The target is a BolA-like protein from leotiomyceta.

Target sequence: MWKQETFYIQKSHENADHHKPDYLNDAESAIWDKLVTAFSPTELMVQDISGGCGSMYGIEIASEKFRGAGMLKQQRMVNAVLSGEMKSWHGVQLRTRTPE

Starting minibinder sequence: SKLERFIMKMKKLAKELIKEFKLKRVDVEYDPDDETLFLAVMVDSKDGDVIYFWFNVPKKYFSDAEYFKKLKKMAKEEIKKAQQ

Modelled complex:
Amino acid sequence: MWKQETFYIQKSHENADHHKPDYLNDAESAIWDKLVTAFSPTELMVQDISGGCGSMYGIEIASEKFRGAGMLKQQRMVNAVLSGEMKSWHGVQLRTRTPE
Amino acid sequence: SKLERFIMKMKKLAKELIKEFKLKRVDVEYDPDDETLFLAVMVDSKDGDVIYFWFNVPKKYFSDAEYFKKLKKMAKEEIKKAQQ
């Protein structure tokens, strides 16, 4: 469900590191900014998937900085950037990719 | 210690999740800087993607049976969704 809305918005003409969605709430916006700063991603989606409670987030991210890193390391790289925020979460659903 | 006992509970849960859902990998990780345990679950989705779930257990919950029940329930629900 949220994947369809995210794909629509991601295809709105520019890569994610240059085009921040208007619909992000404050928490999603803060996460977005940190990930853009750290990874300069070509694709980025950030969404509260806990029904607005702020306790669980879905993240999809594609970045050239992941190239050469295995899946576990890519996910640990994201986790390290978000460690402060993750203290207050129940969890995160994360998909990482290296750009084509 | 409290930490060691809770790690063992989480490792038991990790083995249970692997067996029940036929997962390749579930890890229990500890971050000493934040004093937080993580249940890290790798799921192959129906779409061919690999989805990674991190479920956090801060120190204040290390002997909290209610929080552990919630963690187990939440982990199973998210794994089921990812496999469908």

All structures and binding outcomes described here are computed predictions, not measurements.

What does D49I+F53R, in the binder's third strand, do to the starting design?

Result: Predicted binding is reduced. In the starting design, Asp49 forms a salt bridge with target Arg95, and Phe53 rests against target Gln93. The mutant cannot be placed reliably on the target, so its contacts are unknown. Removing an acid and adding a base near Arg95 may be unfavorable, but either substitution could be responsible.

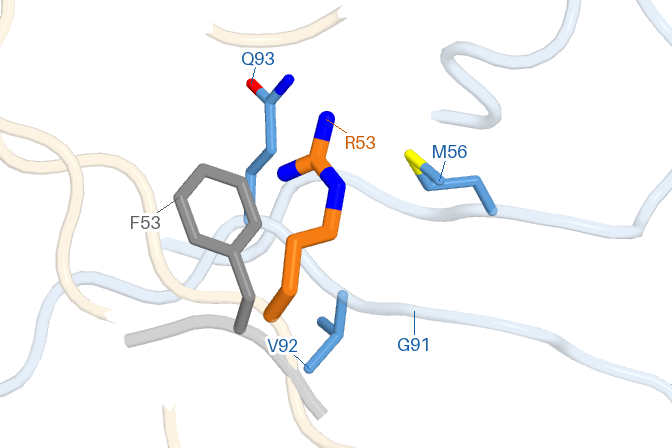
F53R near target Met56, Gly91, Val92 and Gln93, with the old side chain in gray, the new one in orange and target residues in blue. These views use one predicted model apiece and draw its polar contacts as dashes; the text counts only contacts that most of the models share.

How does M74H, in the binder's second helix, fare?

Result: It reduces predicted binding, and the starting design remains the current lead. Met74 lies against target His90, while the mutant has no dependable bound structure. A flexible, nonpolar side chain may fit there better than a rigid, polar ring.

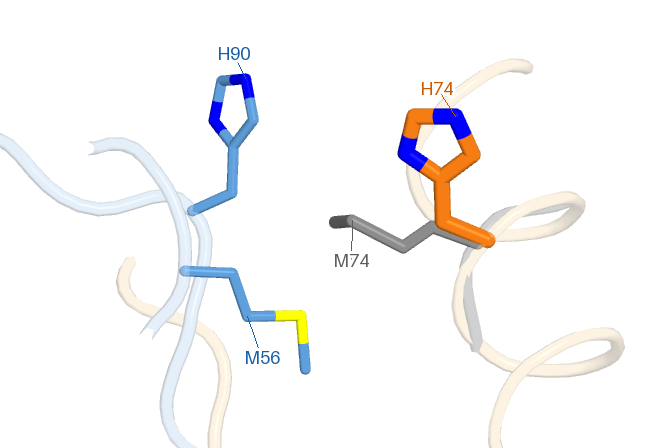
M74H, overlaid on the earlier design's pose, with target Met56 and His90.

What happens with F38D+Y52H, in the second and third strands?

Result: Predicted binding is reduced. Binder Phe38 has no consistent target contact, but Tyr52 sits against target Leu72 and Gln75 and shares a backbone hydrogen bond with Leu94. The mutant's placement is uncertain. Both substitutions remove nonpolar surface, a plausible cost that cannot be assigned to either alone.

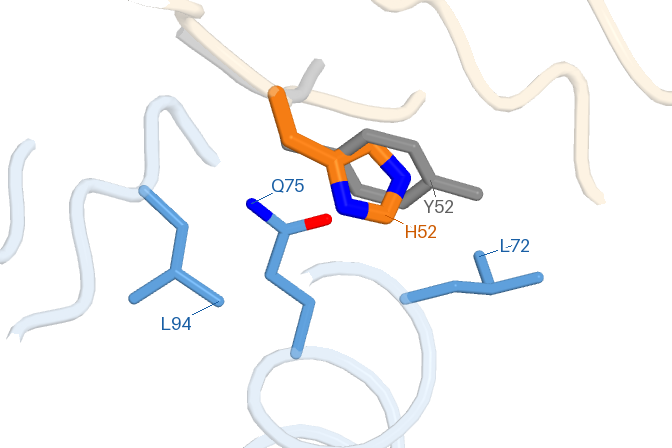
Y52H, superimposed on the earlier design's pose, with target Leu72, Gln75 and Leu94.

What follows from the larger side chains of F38W+I51Y?

Result: The pair reduces predicted binding. In the current lead, Ile51 lies across Gln93 and Arg95 on a target strand. Extra bulk at either position might crowd the interface, though there is no trustworthy model of the mutant complex to confirm it.

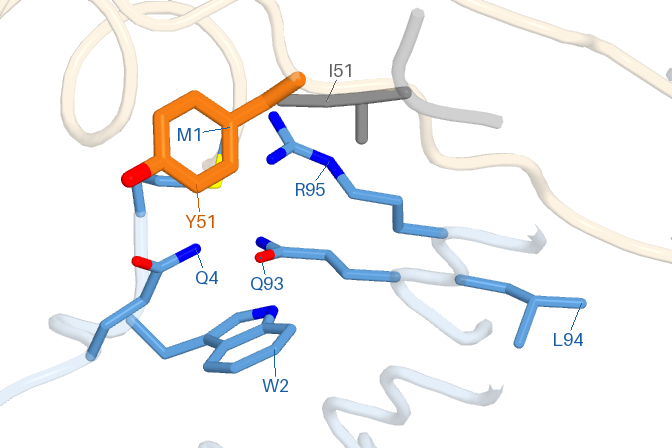
I51Y with target Gln93, Leu94 and Arg95, along with Met1, Trp2 and Gln4.

F55E+E78I adds an acid to the third strand and removes one from the second helix. What is the effect?

Result: Predicted binding is reduced. Binder Phe55 and Glu78 both touch target Met56, and the mutant finds no clear position. A charge in place of the ring may suit that nonpolar neighbor poorly, but the two substitutions cannot be separated.

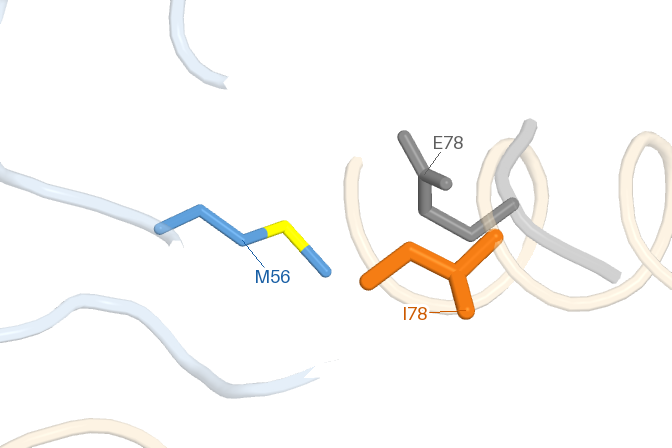
E78I, laid over the earlier design's pose, beside target Met56.

How does the design respond to F38Y+M74Q?

Result: Its predicted binding is reduced. Both side chains become more polar, and the new contacts cannot be established. As with M74H, disturbing the contact between binder Met74 and target His90 is a possible cause, although binder Tyr38 may contribute.

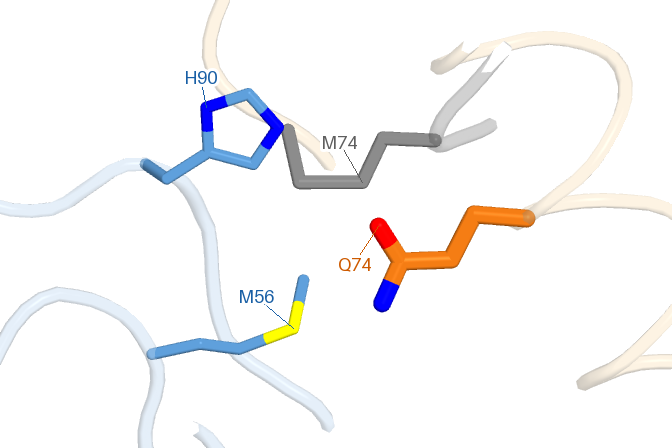
M74Q with target Met56 and His90.

What about E29Q+F55Q, which puts glutamine in the first and third strands?

Result: This mutant has reduced predicted binding. In the current lead, Glu29 forms a salt bridge with target Arg76, and Phe55 meets target Met56. Glutamine supplies neither the charge nor the aromatic face, but without a reliable complex it is unclear which loss matters.

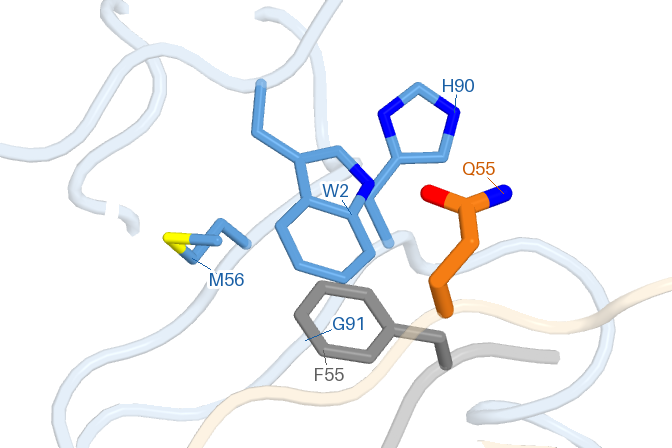
F55Q with target Trp2, Met56, His90 and Gly91.

Does R25S+E29L, in the first strand, make a difference?

Result: Predicted binding is essentially unchanged, and the pair is not kept. Binder Arg25 only grazes target Leu72, and Ser25 has no lasting contact. Binder Leu29 trades the Arg76 salt bridge for faint contact with target Leu72 and Arg76. Meanwhile, binder Trp54 gains packing against target Leu72 and a hydrogen bond to Gln75. The salt bridge appears either dispensable or offset by these gains.

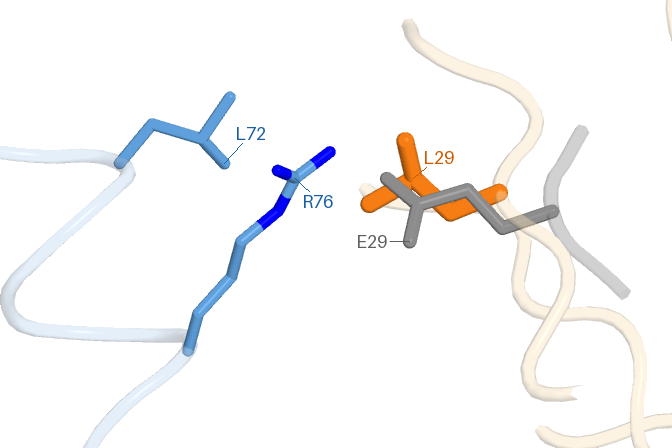
E29L with target Leu72 and Arg76.

What does D49L do on its own?

Result: It reduces predicted binding. Leucine cannot reproduce the salt bridge from binder Asp49 to target Arg95, and the mutant's bound position is unresolved. Together with D49I+F53R, this suggests that Arg95 benefits from an acidic partner.

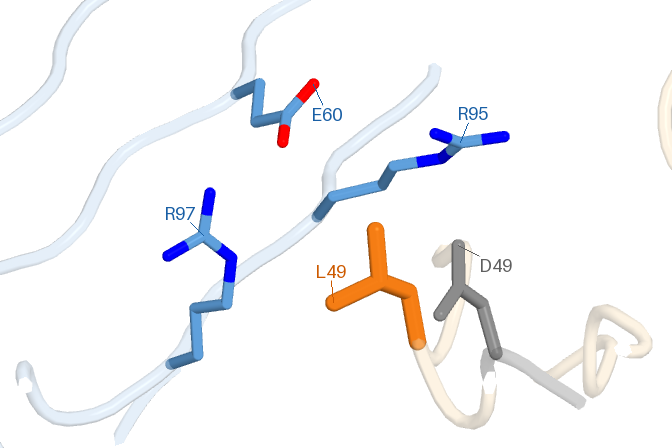
D49L with target Glu60, Arg95 and Arg97.

How does R25M compare with the current lead?

Result: Predicted binding is about the same, so the substitution is dropped. The marginal contact with target Leu72 disappears, while elsewhere binder Tyr67 gains packing and a hydrogen bond with target His90. Binder position 25 seems to contribute little.

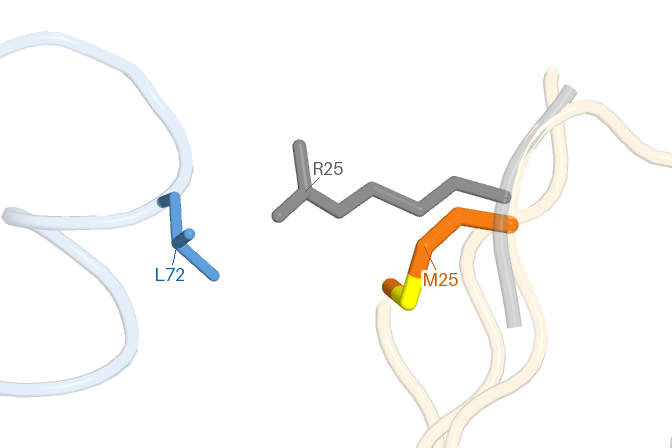
R25M with target Leu72.

What comes of N56L+M74P, in the third strand and second helix?

Result: Predicted binding is reduced. The side chain of binder Asn56 hydrogen-bonds to the backbone of target Met86 and Trp89, which leucine cannot do. Proline replaces the methionine beside target His90 and may also distort the binder's helix. No convincing complex emerges to distinguish these explanations.

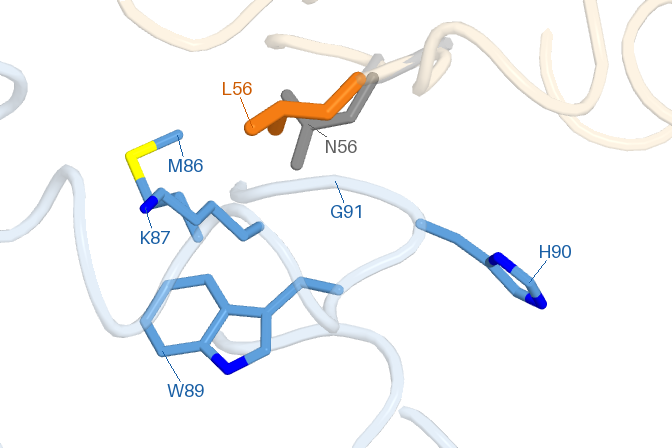
N56L, overlaid on the earlier design's pose, with target Met86, Lys87, Trp89, His90 and Gly91.

What happens with S45D+Y52W, in the second and third strands?

Result: Predicted binding is greatly improved, and this mutant becomes the current lead. Where binder Ser45 has no steady partner, Asp45 forms a salt bridge with target Arg95, replacing the one from binder Asp49. Trp52 keeps the tyrosine's contacts with target Leu72, Gln75 and Leu94, and its larger ring also reaches Met71.

Elsewhere, binder Phe38 now meets target Met86, and binder Trp54 gains contact with target Leu72 and a hydrogen bond to Gln75, while binder Glu78 leaves target Met56. Broader coverage of the target's helical surface and a better-placed acid could both help, but neither substitution is tested alone.

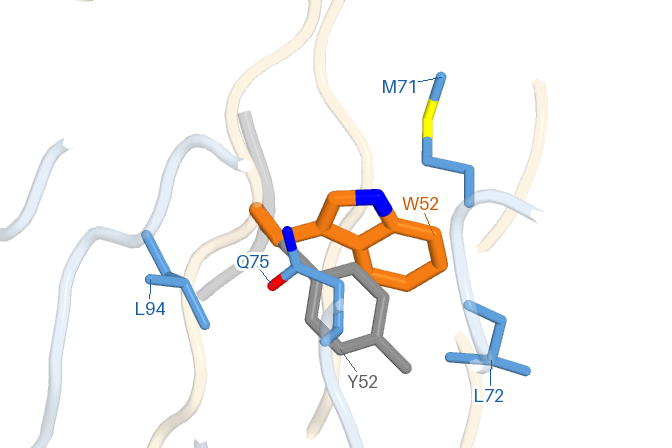
Y52W with target Met71, Leu72, Gln75 and Leu94.

How does N56P+A82V, in the third strand and second helix, fare?

Result: The pair improves predicted binding and is carried forward. Binder Pro56 gives up the asparagine's hydrogen bonds, including a backbone bond to target His90, and nestles against target Met86, Lys87, Trp89 and His90. Binder Val82 just brushes target Gln93, where alanine has no stable contact. Binder Trp54 picks up target Met86, and binder Glu78 replaces Phe55 against target Met56. Proline's compact ring may suit the target's loop, although the valine could share the credit.

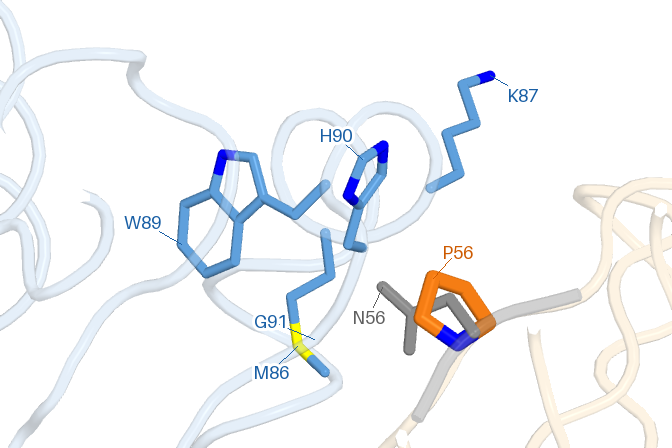
N56P with target Met86, Lys87, Trp89, His90 and Gly91.

What is the effect of F53L, which swaps a ring for a branched side chain?

Result: Predicted binding is practically unchanged, and Phe53 stays. Leucine retains the contact with target Gln93 but loses the one Phe53 now makes with target Met56. Binder Met74 comes against Met56, and binder Glu78 hydrogen-bonds to Gln93, perhaps making up the difference.

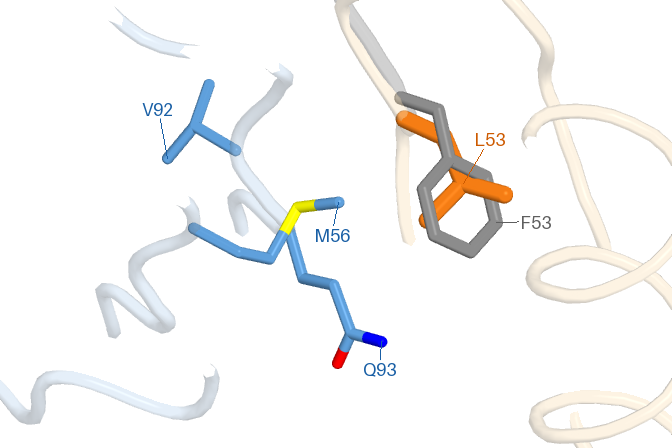
F53L with target Met56, Val92 and Gln93.

What does F38A do in the second strand?

Result: Predicted binding is sharply reduced, and the current lead stands. Phe38 leans on target Met86, a contact that alanine does not maintain. Binder Trp52 also loses target Met71, and binder Trp54 loses target Leu72 and its hydrogen bond to Gln75. The phenylalanine may therefore support the seating of both tryptophans as well as making its own contact.

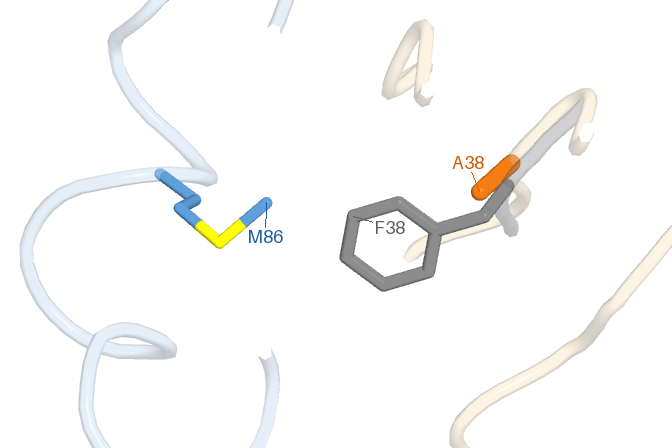
F38A with target Met86.

I51V shortens a third-strand side chain by one carbon. How does the design respond?

Result: Predicted binding is improved, making this mutant the current lead. Valine touches target Gln93 and Arg95 just as isoleucine does, so the contacts do not explain the gain.

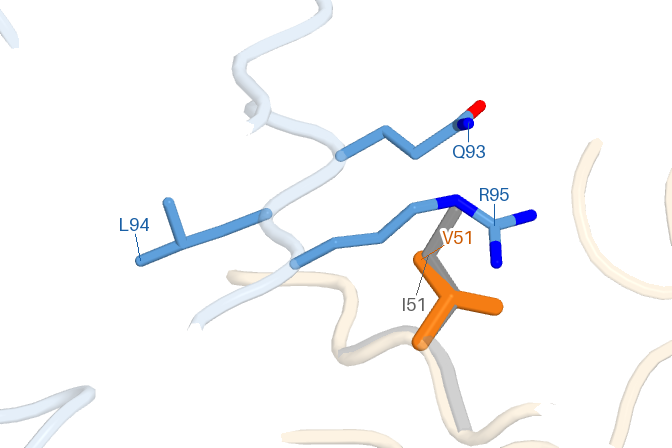
I51V with target Gln93, Leu94 and Arg95.

What follows from E29Q+F55A?

Result: The pair greatly reduces predicted binding and is discarded. Binder Gln29 exchanges the Arg76 salt bridge for hydrogen bonds to target Gln75 and Asn79, while binder Asp27 takes over Arg76. Binder Phe55 only skims target Met56, His90 and Gly91, and alanine still skims the latter two.

Further away, binder Asp31 and Phe38 gain contacts with target Ser83, but binder Val51 and Phe53 lose target Gln93, and Trp54 loses target Leu72. This pattern suggests a shift that loosens the third strand's packing, which either substitution might cause.

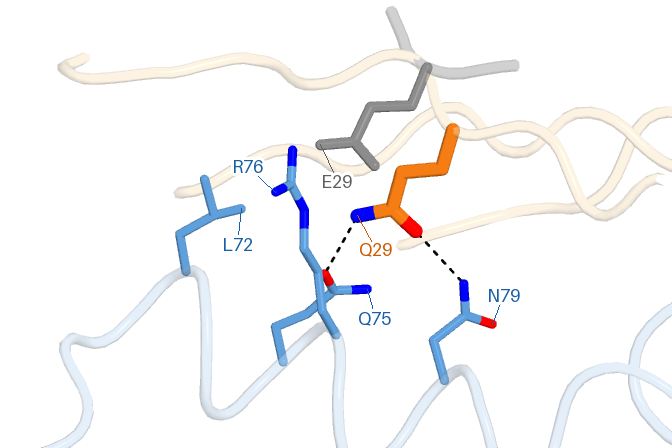
E29Q with target Leu72, Gln75, Arg76 and Asn79.

What happens when W54Y exchanges one aromatic residue for another in the third strand?

Result: Predicted binding is strongly reduced, so Trp54 stays. Tyrosine preserves the hydrogen bonds to target Gln75 and the Val92 backbone, still touches Asn79 and adds contact with Leu94. However, it loses target Leu72 and Met86, and binder Trp52 loses target Met71. Tryptophan's double ring probably spans this nonpolar patch in a way that a single ring cannot.

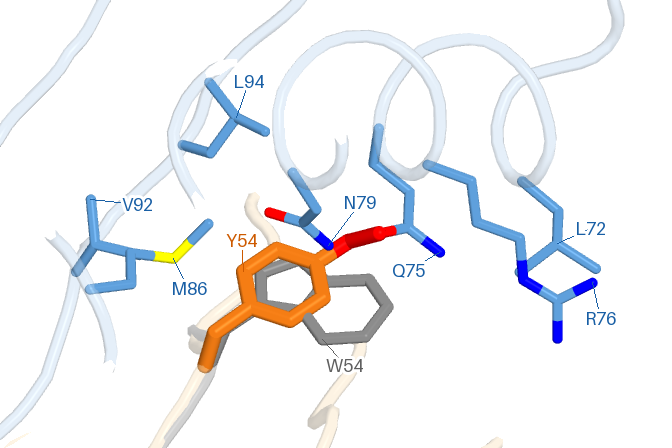
W54Y with target Leu72, Gln75, Arg76, Asn79, Met86, Val92 and Leu94.

The best design overall carries S45D+I51V+Y52W+N56P+A82V. Its interface is modelled with confidence, and its predicted binding is greatly improved over the start.

Final sequence: SKLERFIMKMKKLAKELIKEFKLKRVDVEYDPDDETLFLAVMVDDKDGDVVWFWFPVPKKYFSDAEYFKKLKKMAKEEIKKVQQ

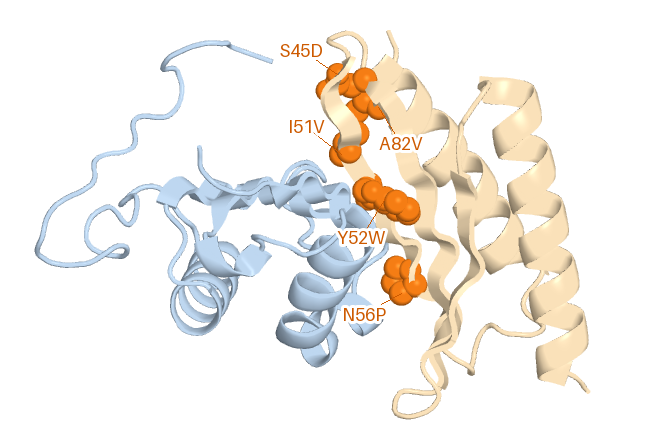
The final complex, with the target in pale blue, the binder in pale orange and side chains that differ from the start as orange spheres.

For this target, the predictions favor a binder strand that pairs with the backbone of target Leu94 and Val92 through positions 52 and 54. Tryptophans at both positions together cover target Met71, Leu72, Gln75 and Met86, with binder Phe38 alongside. Single substitutions most clearly support Trp54, Phe38 and a small, branched valine at 51. Trp52, Pro56 against the target's loop, and Val82 are supported only as members of pairs.

Around this core, the predictions favor an acid facing target Arg95, supplied by binder position 45 or 49, and methionine at 74 against target His90. Binder Val50 rests on target Met71, while binder Glu29 and Asp34 pair with target Arg76 and Lys87, though the Glu29 bridge appears replaceable in the starting design. Position 25 tolerates change, and 53 accepts leucine as well as phenylalanine.

The predictions argue against shrinking binder Phe38 or Trp54, leaving target Arg95 without an acid, or putting a polar residue at binder position 74. With less certainty, because the evidence comes from paired substitutions, they also disfavor tyrosine at 51, histidine at 52, arginine at 53, and a small or polar residue at 55.